Researcher: The target is a bacterial PABS domain-containing protein, or possibly one domain of it. The site combines an exposed strand near its N-terminus with a neighbouring helix and loops.

Target sequence: MSHFFEILHTTDQWGDIHVMSDSDNYYLTFGGGGQQSGMQINQPDRLLFQYTQSMMLALLFCPNAKSALLLGLGAGSIAKSLLLFDDDIQVTAVELRKKVQEIAHQWFELPSTDRLTIEITDAFQFIKKTDQQSDILFVDLYLDSGIQDSIANKKFIRNCHKALNEQGILVLNLWDEGKGYLPFDLDFLEEEFTSQALTIVTDEGNIIVIIGKNYQADPHPRKLQSEAKKLGEKLKIPLQRLLNQLQVRI

Starting 88-residue minibinder: MSEAFLALLEELYDILSEPLEEDGTPDGFEPAYARAFKLVRRNPDLSEEEKERARAFLISVGSSTDPSPDFASDIRRRLAEAFARAQR

Folding the sequences together gives this model.
């Protein structure tokens, strides 16, 4: 079979869940037109999509990170890449749907390890209530206009700021909703974080935002080129090329 | 059809049957179903054509796992039908 075909269709209280294949990859989908998660079957730790690869640029600005919080698990590809990034990192992933966690373990080779904790709860409630502070915080939630409105909420941004250690890095996966501009208050984000955001637009149409808490990340290509090459080789992704596309917000 | 394929097919039958005997629920079945796909992928003795046939067998049995009172009996029926077809 040389086309997409369905391996598994199952449901939970939030709706349909599909595992699809095209011979080289598994894909996790929810039946809508939203962003997919996936895994290359023969390289299961490699990030398959440019938008997740671009989110890993943030590690160049906190190369000694020892704790990560991930809002949204999906197929687990960011969690797996973080575990490959550093042997001692502690990763907490927050996922609403228990079935998504199960499928990530069953089909997407998400490891069971003491370096990875998975919390089954609402990400917006988790970030509001948590006392944890992390060196890096990834926001990678299923994107629709309702979810993106919740990510753009000022209280959510303040909760993310509180959940970061000093000089910690926030990474947001956003989209323009087909409007041709980002409906997100980057001025408020920069005021709250006391720094300028960095952005990259990906081939899939995602807009990745990277910002440091009281810390200005500097994307100067010459300074970071060798580090991007080395990390890109470790993670098997083109970080050096992606770094050249990362811009200080205008 | 090769002896390796027939041996694998019997092993897949056993793997898919076991959770139906234990509790007969989707939650018990789904891990076994995923494990069966890994077994096909990692088999060193099958041709790619034989692997495609094994995957088609698995999909015909377990591609839908919606919960129902009849879940276990439905899977048993699909398994028996698919197993008979795959041996002919």
């Amino acid at each position: 079979m040389s086309h997409f075909f369905e391996i598994l269709h199952t449901t939970d209280q939030w709706g349909d869940i599909h595992v699809m294949s095209d011979s080289d990859n598994y894909y996790l989908t929810f039946g809508g037109g939203g962003q997919q998660s996936g895994m290359q079957i023969n390289q299961p730790d490699r990030l398959l999509f440019q938008y997740t690869q671009s989110m890993m640029l943030a590690l160049l600005f906190c190369p000694n990170a020892k704790s990560a919080l991930l809002l949204g698990l999906g197929a687990g590809s960011i969690a797996k890449s973080l575990l490959l990034f550093d042997d001692d990192i502690q990763v907490t992933a927050v996922e609403l749907r228990k079935k998504v966690q199960e499928i990530a373990h069953q089909w997407f080779e998400l490891p069971s390890t003491d370096r990875l904790t998975i919390e089954i709860t609402d990400a917006f409630q988790f970030i509001k209530k948590t006392d944890q502070q992390s060196d890096i915080l990834f926001v990678d939630l299923y994107l629709d206009s309702g979810i993106q409105d919740s990510i753009a909420n000022k209280k959510f941004i303040r909760n993310c700021h509180k959940a970061l250690n000093e000089q910690g890095i926030l990474v947001l996966n956003l989209w323009d909703e087909g409007k041709g501009y980002l409906p997100f208050d980057l001025d408020f984000l920069e005021e709250e974080f006391t720094s300028q955001a960095l952005t990259i637009v990906t081939d899939e149409g995602n807009i990745i935002v990277i910002i440091g808490k009281n810390y200005q990340a500097d994307p100067h290509p010459r300074k970071l080129q060798s580090e991007a090459k080395k990390l890109g080789e470790k993670l098997k992704i083109p970080l050096q090329r992606l770094l050249n596309q990362l811009q200080v917000r205008i | 059809m090769s002896e390796a394929f027939l041996a694998l097919l019997e092993e897949l039958y056993d793997i898919l049957s076991e959770p139906l005997e234990e509790d007969g629920t989707p939650d018990g079945f789904e891990p076994a179903y995923a494990r069966a796909f890994k077994l096909v992928r990692r088999n060193p003795d099958l041709s790619e054509e034989e692997k495609e046939r094994a995957r088609a067998f698995l999909i015909s049995v377990g591609s839908s796992t919606d919960p129902s009172p009849d879940f276990a009996s439905d899977i048993r029926r699909r398994l028996a039908e698919a197993f008979a077809r795959a041996q002919r």

How does the binder sit?

Modeller: Its second helix lies across the target's Ile7, Leu8, Lys99, Gln106 and Trp107, while the loop after its third helix runs beside target His9 and Thr10. All structures and binding effects here are model predictions, so experiments might show something different. Each step changes the binder and is compared with the parent sequence, the best design up to that point.

Researcher: What do Ser64Glu and Asp66Phe do in that loop?

Modeller: Predicted affinity is higher, and both changes enter the parent sequence. Asp66 only grazes the target's His9, Thr10 and Thr11, whereas Phe66 rests against them, and binder Thr65 gains a backbone hydrogen bond to Thr10. Position 64 just brushes His9 either way. The ring covering the strand is the likelier cause, though neither change is tested alone.

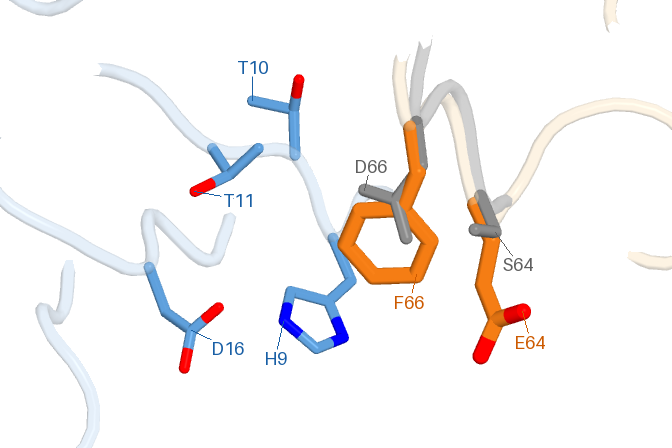
Asp66Phe and Ser64Glu near target His9, Thr10, Thr11 and Asp16, with old side chains gray, new ones orange and target residues blue. Only one of the repeated predictions is pictured each time, with dashes for its possible hydrogen bonds; the description keeps to bonds found in a majority of the models.

Researcher: What about Glu30Tyr in the second helix, with Phe66Ala?

Modeller: The pair is predicted to bind far worse, with no reliable placement on the target. In the parent sequence, Glu30 hydrogen-bonds to target Thr10 and forms a salt bridge with Lys99. Tyrosine lacks that charge and alanine removes the loop's ring, so either could be responsible.

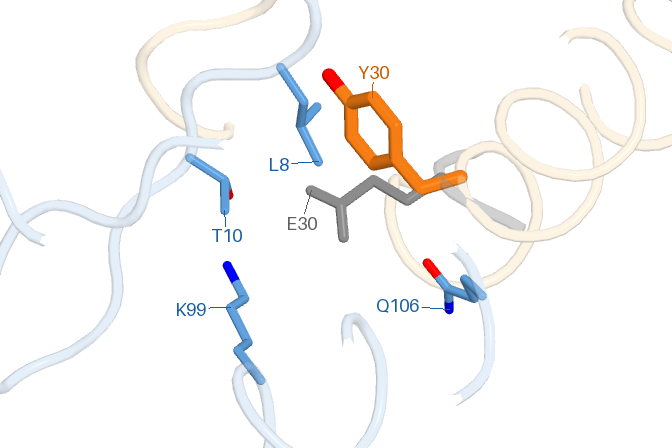
Glu30Tyr with target Leu8, Thr10, Lys99 and Gln106.

Researcher: And Tyr33Arg in the same helix, with Glu64Leu?

Modeller: These are expected to hurt greatly, and the binding arrangement becomes uncertain. Tyr33 hydrogen-bonds to the backbone of target Ile7 and nestles among Ile7, Leu8 and Trp107. A flexible, charged arginine probably suits that greasy patch poorly, while Glu64 has little contact to lose.

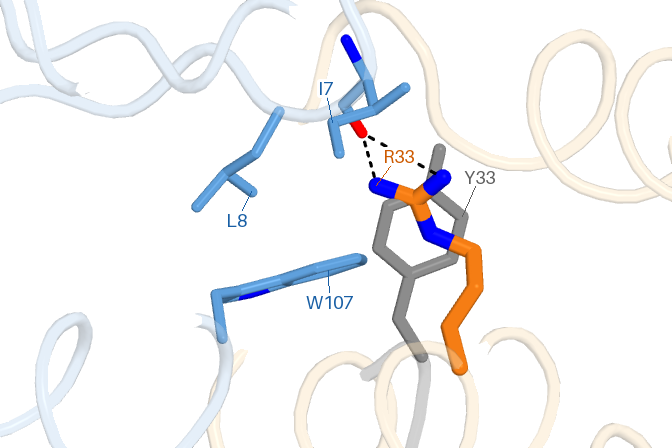
Tyr33Arg with target Ile7, Leu8 and Trp107.

Researcher: How about Glu30Arg and Lys38Gln in the helix, with Glu64Tyr and Pro67Asn in the loop?

Modeller: Predicted affinity is much lower, and no dependable complex emerges. Lys38, Glu64 and Pro67 only skim the target. Reversing the charge at 30, beside the target's positive Lys99, is a plausible culprit, but the changes cannot be separated.

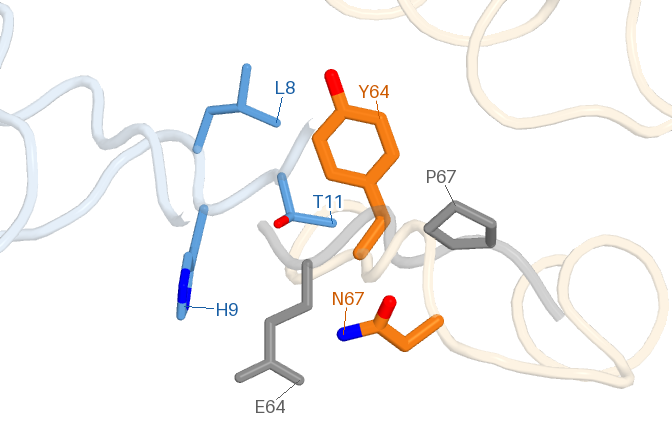
Glu64Tyr and Pro67Asn, overlaid on the parent sequence's pose, with target Leu8, His9 and Thr11.

Researcher: What comes of Asp27Glu, Glu30Lys and Ala34Phe along the helix, plus Phe66Ile?

Modeller: The set is predicted to be strongly deleterious, leaving the binder's position unresolved. Asp27 and Glu30 both pair with target Lys99, and Lys30 would turn one attraction into repulsion. Ala34 lies close against target Gln106 and Trp107, where a ring may be too bulky, and Ile66 gives up the flat aromatic face.

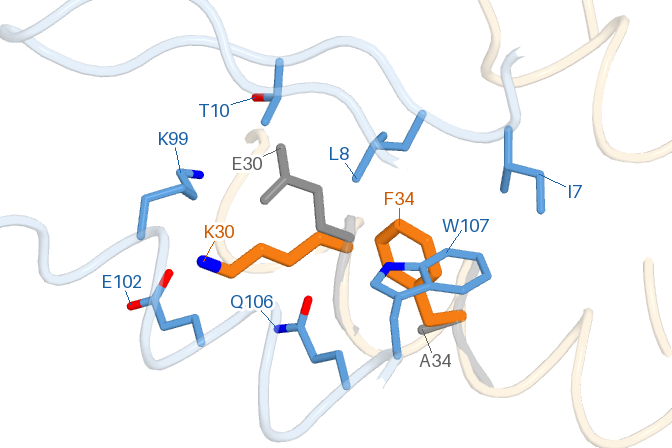
Glu30Lys and Ala34Phe, overlaid on the parent sequence's pose, with target Ile7, Leu8, Thr10, Lys99, Gln106 and Trp107.

Researcher: Next, Pro31Val, Lys38His, Ile59Asn and Glu64Phe?

Modeller: This variant is predicted to bind much worse and has no trustworthy fit. Positions 31, 38 and 64 are at the margins. Ile59, in the third helix, leans on target Phe5, so a polar asparagine may spoil a hydrophobic contact, though that is only an inference.

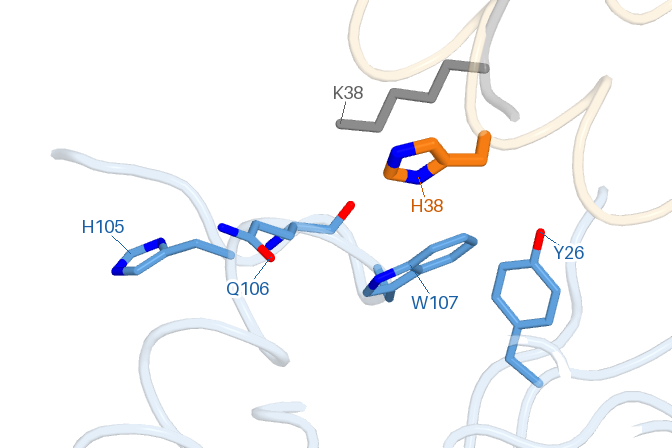
Lys38His with target Tyr26, His105, Gln106 and Trp107.

Researcher: What does Glu30Ser do alone?

Modeller: Predicted affinity is far lower. Serine loses the links to target Thr10 and Lys99 and merely grazes Gln106. The effect spreads: binder Tyr33 no longer lies against Ile7 and Leu8, and binder Thr65 loses a hydrogen bond to Thr10. Serine seems too short to bridge the target's strand and helix.

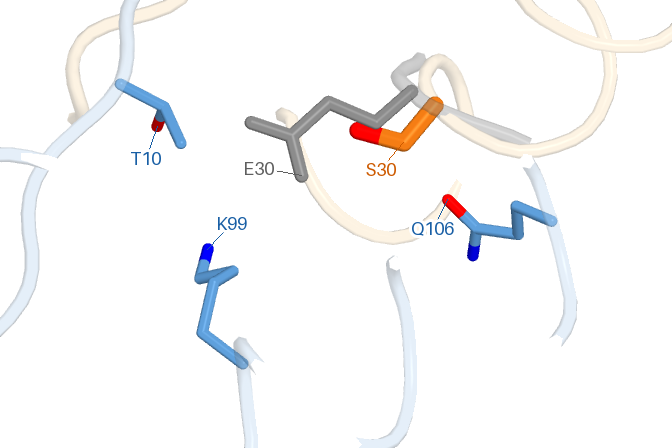
Glu30Ser with target Thr10, Lys99 and Gln106.

Researcher: And Phe37His, Arg41Phe, Ile59Tyr and Ser63Leu together?

Modeller: They are expected to hurt badly, and no convincing arrangement remains. In the second helix, Phe37 covers target Ile7 and Trp107, while Arg41 lies along Ile41 and forms a salt bridge with Glu109. Histidine is more polar and phenylalanine cannot pair charges. Larger side chains also arrive at 59, beside target Phe5, and at 63, whose backbone bonds to His9. The blame cannot be assigned.

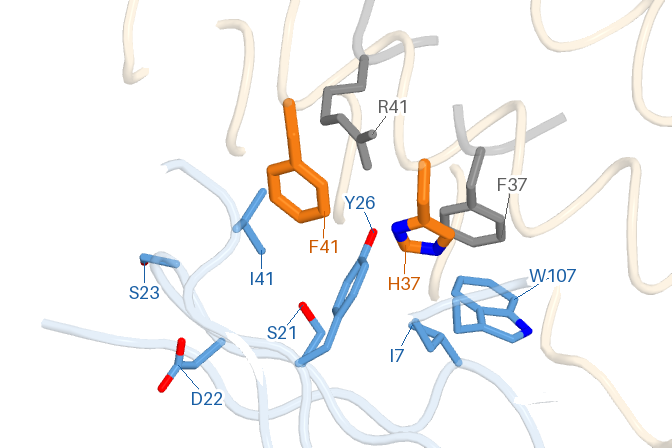
Arg41Phe and Phe37His with target Ile7, Tyr26, Ile41 and Trp107.

Researcher: What about Pro31Ala alone, in the second helix?

Modeller: It is predicted to be beneficial and joins the parent sequence. Both residues only brush target Gln106. Binder Glu30 is no longer close to the like-charged target Glu102, although Thr65 loses its backbone hydrogen bond to Thr10. The contacts give no clear explanation; alanine may simply suit the helix better.

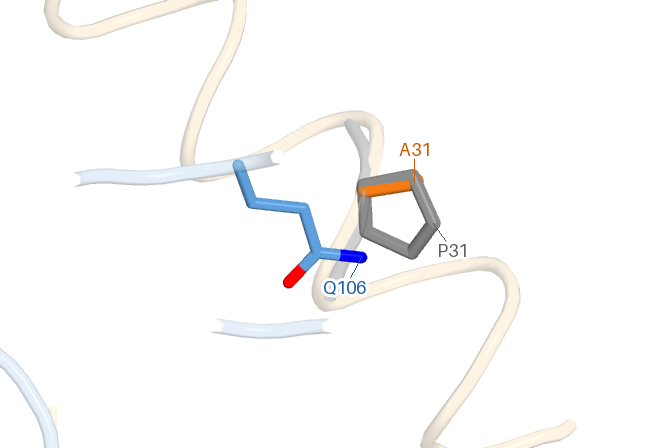
Pro31Ala with target Gln106.

Researcher: How do Pro26Phe, Glu30Leu, Arg55Gln and Ser63Gly fare?

Modeller: The variant is predicted to bind better, so all four are carried forward. Leu30 trades glutamate's polar links for hydrophobic contact with target Leu8 and Lys99, whose side chain has a long hydrocarbon stem. Phe26, early in that helix, lightly touches Thr10 and Lys99, which proline does not. Position 55, in the third helix, stays clear of the target, and Gly63 keeps the backbone bond to His9. Binder Thr65 regains its backbone bond to Thr10 but loses its other hydrogen bond there and its contact with Leu8. No single change earns the credit, but position 30 evidently need not be charged in this setting.

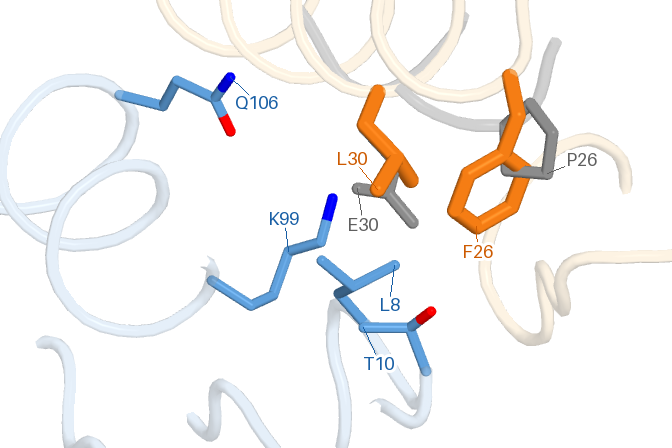
Glu30Leu and Pro26Phe with target Leu8, Thr10, Lys99 and Gln106.

Researcher: What happens with Lys38Ser, further along the second helix?

Modeller: Predicted affinity is lower. Lysine reaches just far enough to graze target His105 and Gln106, and serine makes no lasting contact. Binder Pro67 settles against target Thr11, without making up the difference. So faint a lost contact explains little, and serine's weaker preference for helices may contribute.

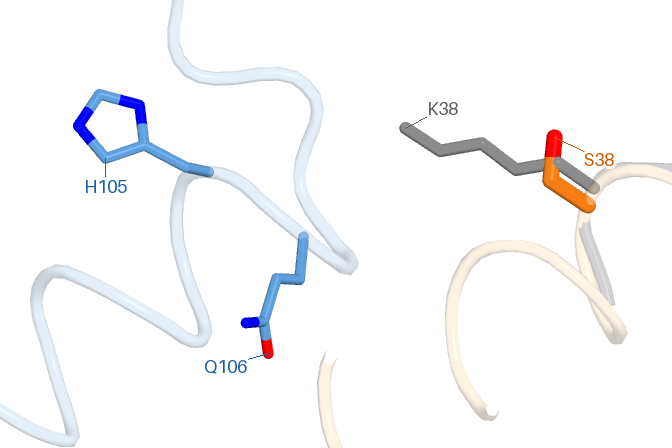
Lys38Ser with target His105 and Gln106.

Researcher: And Tyr33Phe with Gly63Pro?

Modeller: The pair is predicted to be highly deleterious, with no dependable placement. Phenylalanine keeps the ring but lacks the hydroxyl for bonding to target Ile7's backbone. Proline constrains the loop and removes a backbone NH just where it pairs with target His9. Either could loosen the hold on the strand.

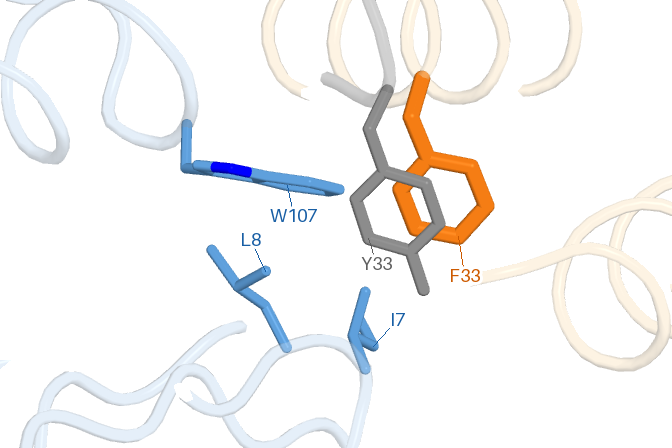
Tyr33Phe with target Ile7, Leu8 and Trp107.

Researcher: What about Ala34Phe with Phe37Tyr?

Modeller: Predicted affinity falls sharply. Each new residue keeps its predecessor's target partners, Gln106 and Trp107 for 34, and Ile7 and Trp107 for 37. However, binder Leu30 loses contact with Leu8, and Tyr33 no longer rests on Ile7's side. The added bulk may be prising the helix away from the strand.

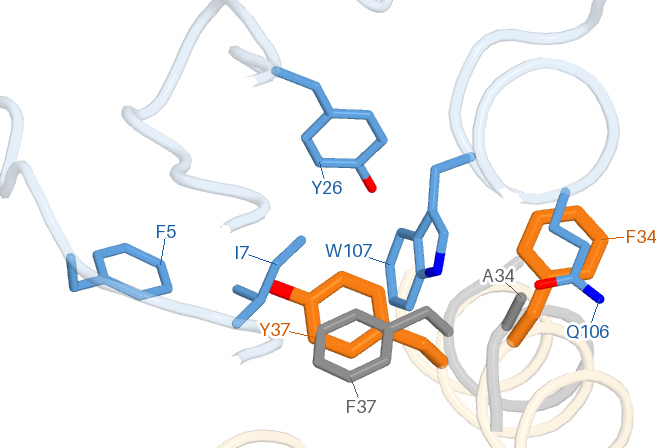
Phe37Tyr and Ala34Phe with target Phe5, Ile7, Tyr26, Gln106 and Trp107.

Researcher: How about Arg42Asn, late in that helix?

Modeller: It is predicted to be about neutral, and the parent sequence stays. Arginine only skims target Glu109, and asparagine has no steady partner. That fringe contact seems to contribute little.

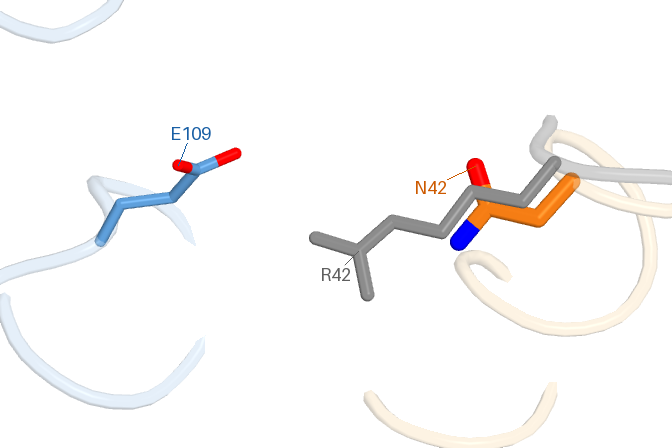
Arg42Asn with target Glu109.

Researcher: What of Leu30Met, Phe37Val, Arg42Leu and Gly63Ala?

Modeller: Together they are expected to hurt considerably. Met30 keeps target Leu8 but exchanges Lys99 for Thr10. Val37 still meets Ile7 and Trp107, though with a smaller side chain, and binder Tyr33 loses its packing against Ile7. Leu42 leaves Glu109, Ala63 keeps the bond to His9, and binder Gln55 gains contact with Phe5. A less well filled hydrophobic centre is a reasonable guess.

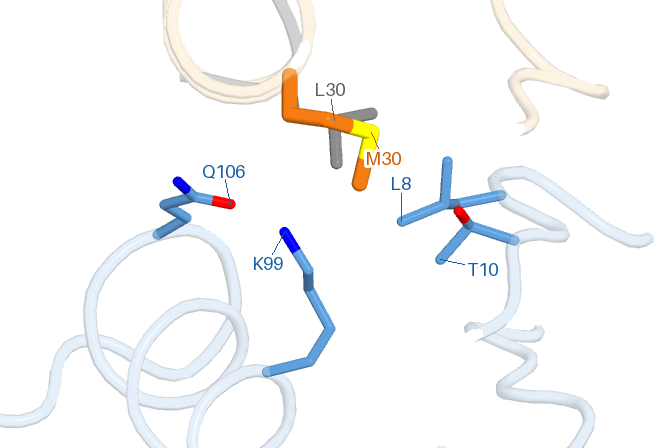
Leu30Met with target Leu8, Thr10, Lys99 and Gln106.

Researcher: And Phe26Tyr, Leu30Ala, Tyr33Pro and Arg42Lys?

Modeller: This variant is predicted to bind far worse, and its position is uncertain. The changes at 26 and 42 are conservative and peripheral. Alanine probably cannot span target Leu8 and Lys99 as leucine does, and proline removes Tyr33's ring and hydroxyl while likely distorting the helix.

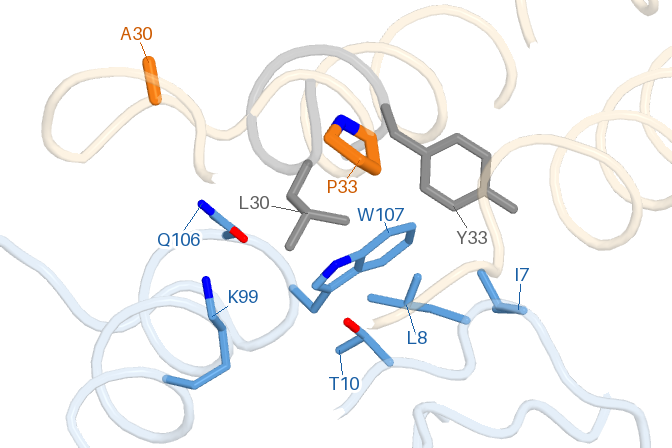
Tyr33Pro and Leu30Ala, overlaid on the parent sequence's pose, with target Ile7, Leu8, Lys99 and Trp107.

Researcher: Which design comes out best overall?

Modeller: The one carrying Pro26Phe, Glu30Leu, Pro31Ala, Arg55Gln, Ser63Gly, Ser64Glu and Asp66Phe. It is predicted to bind far better than the start, with a confidently modelled interface.

Final sequence: MSEAFLALLEELYDILSEPLEEDGTFDGFLAAYARAFKLVRRNPDLSEEEKERAQAFLISVGGETFPSPDFASDIRRRLAEAFARAQR

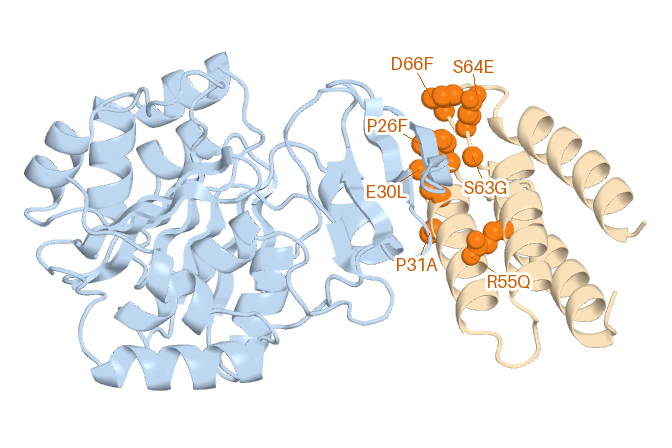
The final complex, with the target pale blue, the binder pale orange and side chains that differ from the start as orange spheres.

Researcher: So what does this target want from a binder?

Modeller: The predictions favor a helix fitted closely over the target's Ile7, Leu8 and Trp107. On the binder, that means leucine at 30, tyrosine at 33 with its hydrogen bond, a small residue at 34 and phenylalanine at 37, supported by Ile59 against target Phe5. Charges flank this centre, with binder Asp27 meeting target Lys99 and binder Arg41 meeting target Glu109. The loop pairs its backbone with target His9 and Thr10 through positions 63 and 65, and lays Phe66 over the strand.

Single changes favor alanine over proline at 31 and lysine over serine at 38, disfavor serine at 30, and show that 42 tolerates asparagine. Less certainly, since the evidence comes from combined changes, the predictions argue for avoiding positive charge at 30, replacement of Tyr33, bulk at 34, a smaller or more polar residue at 37, and proline at 63.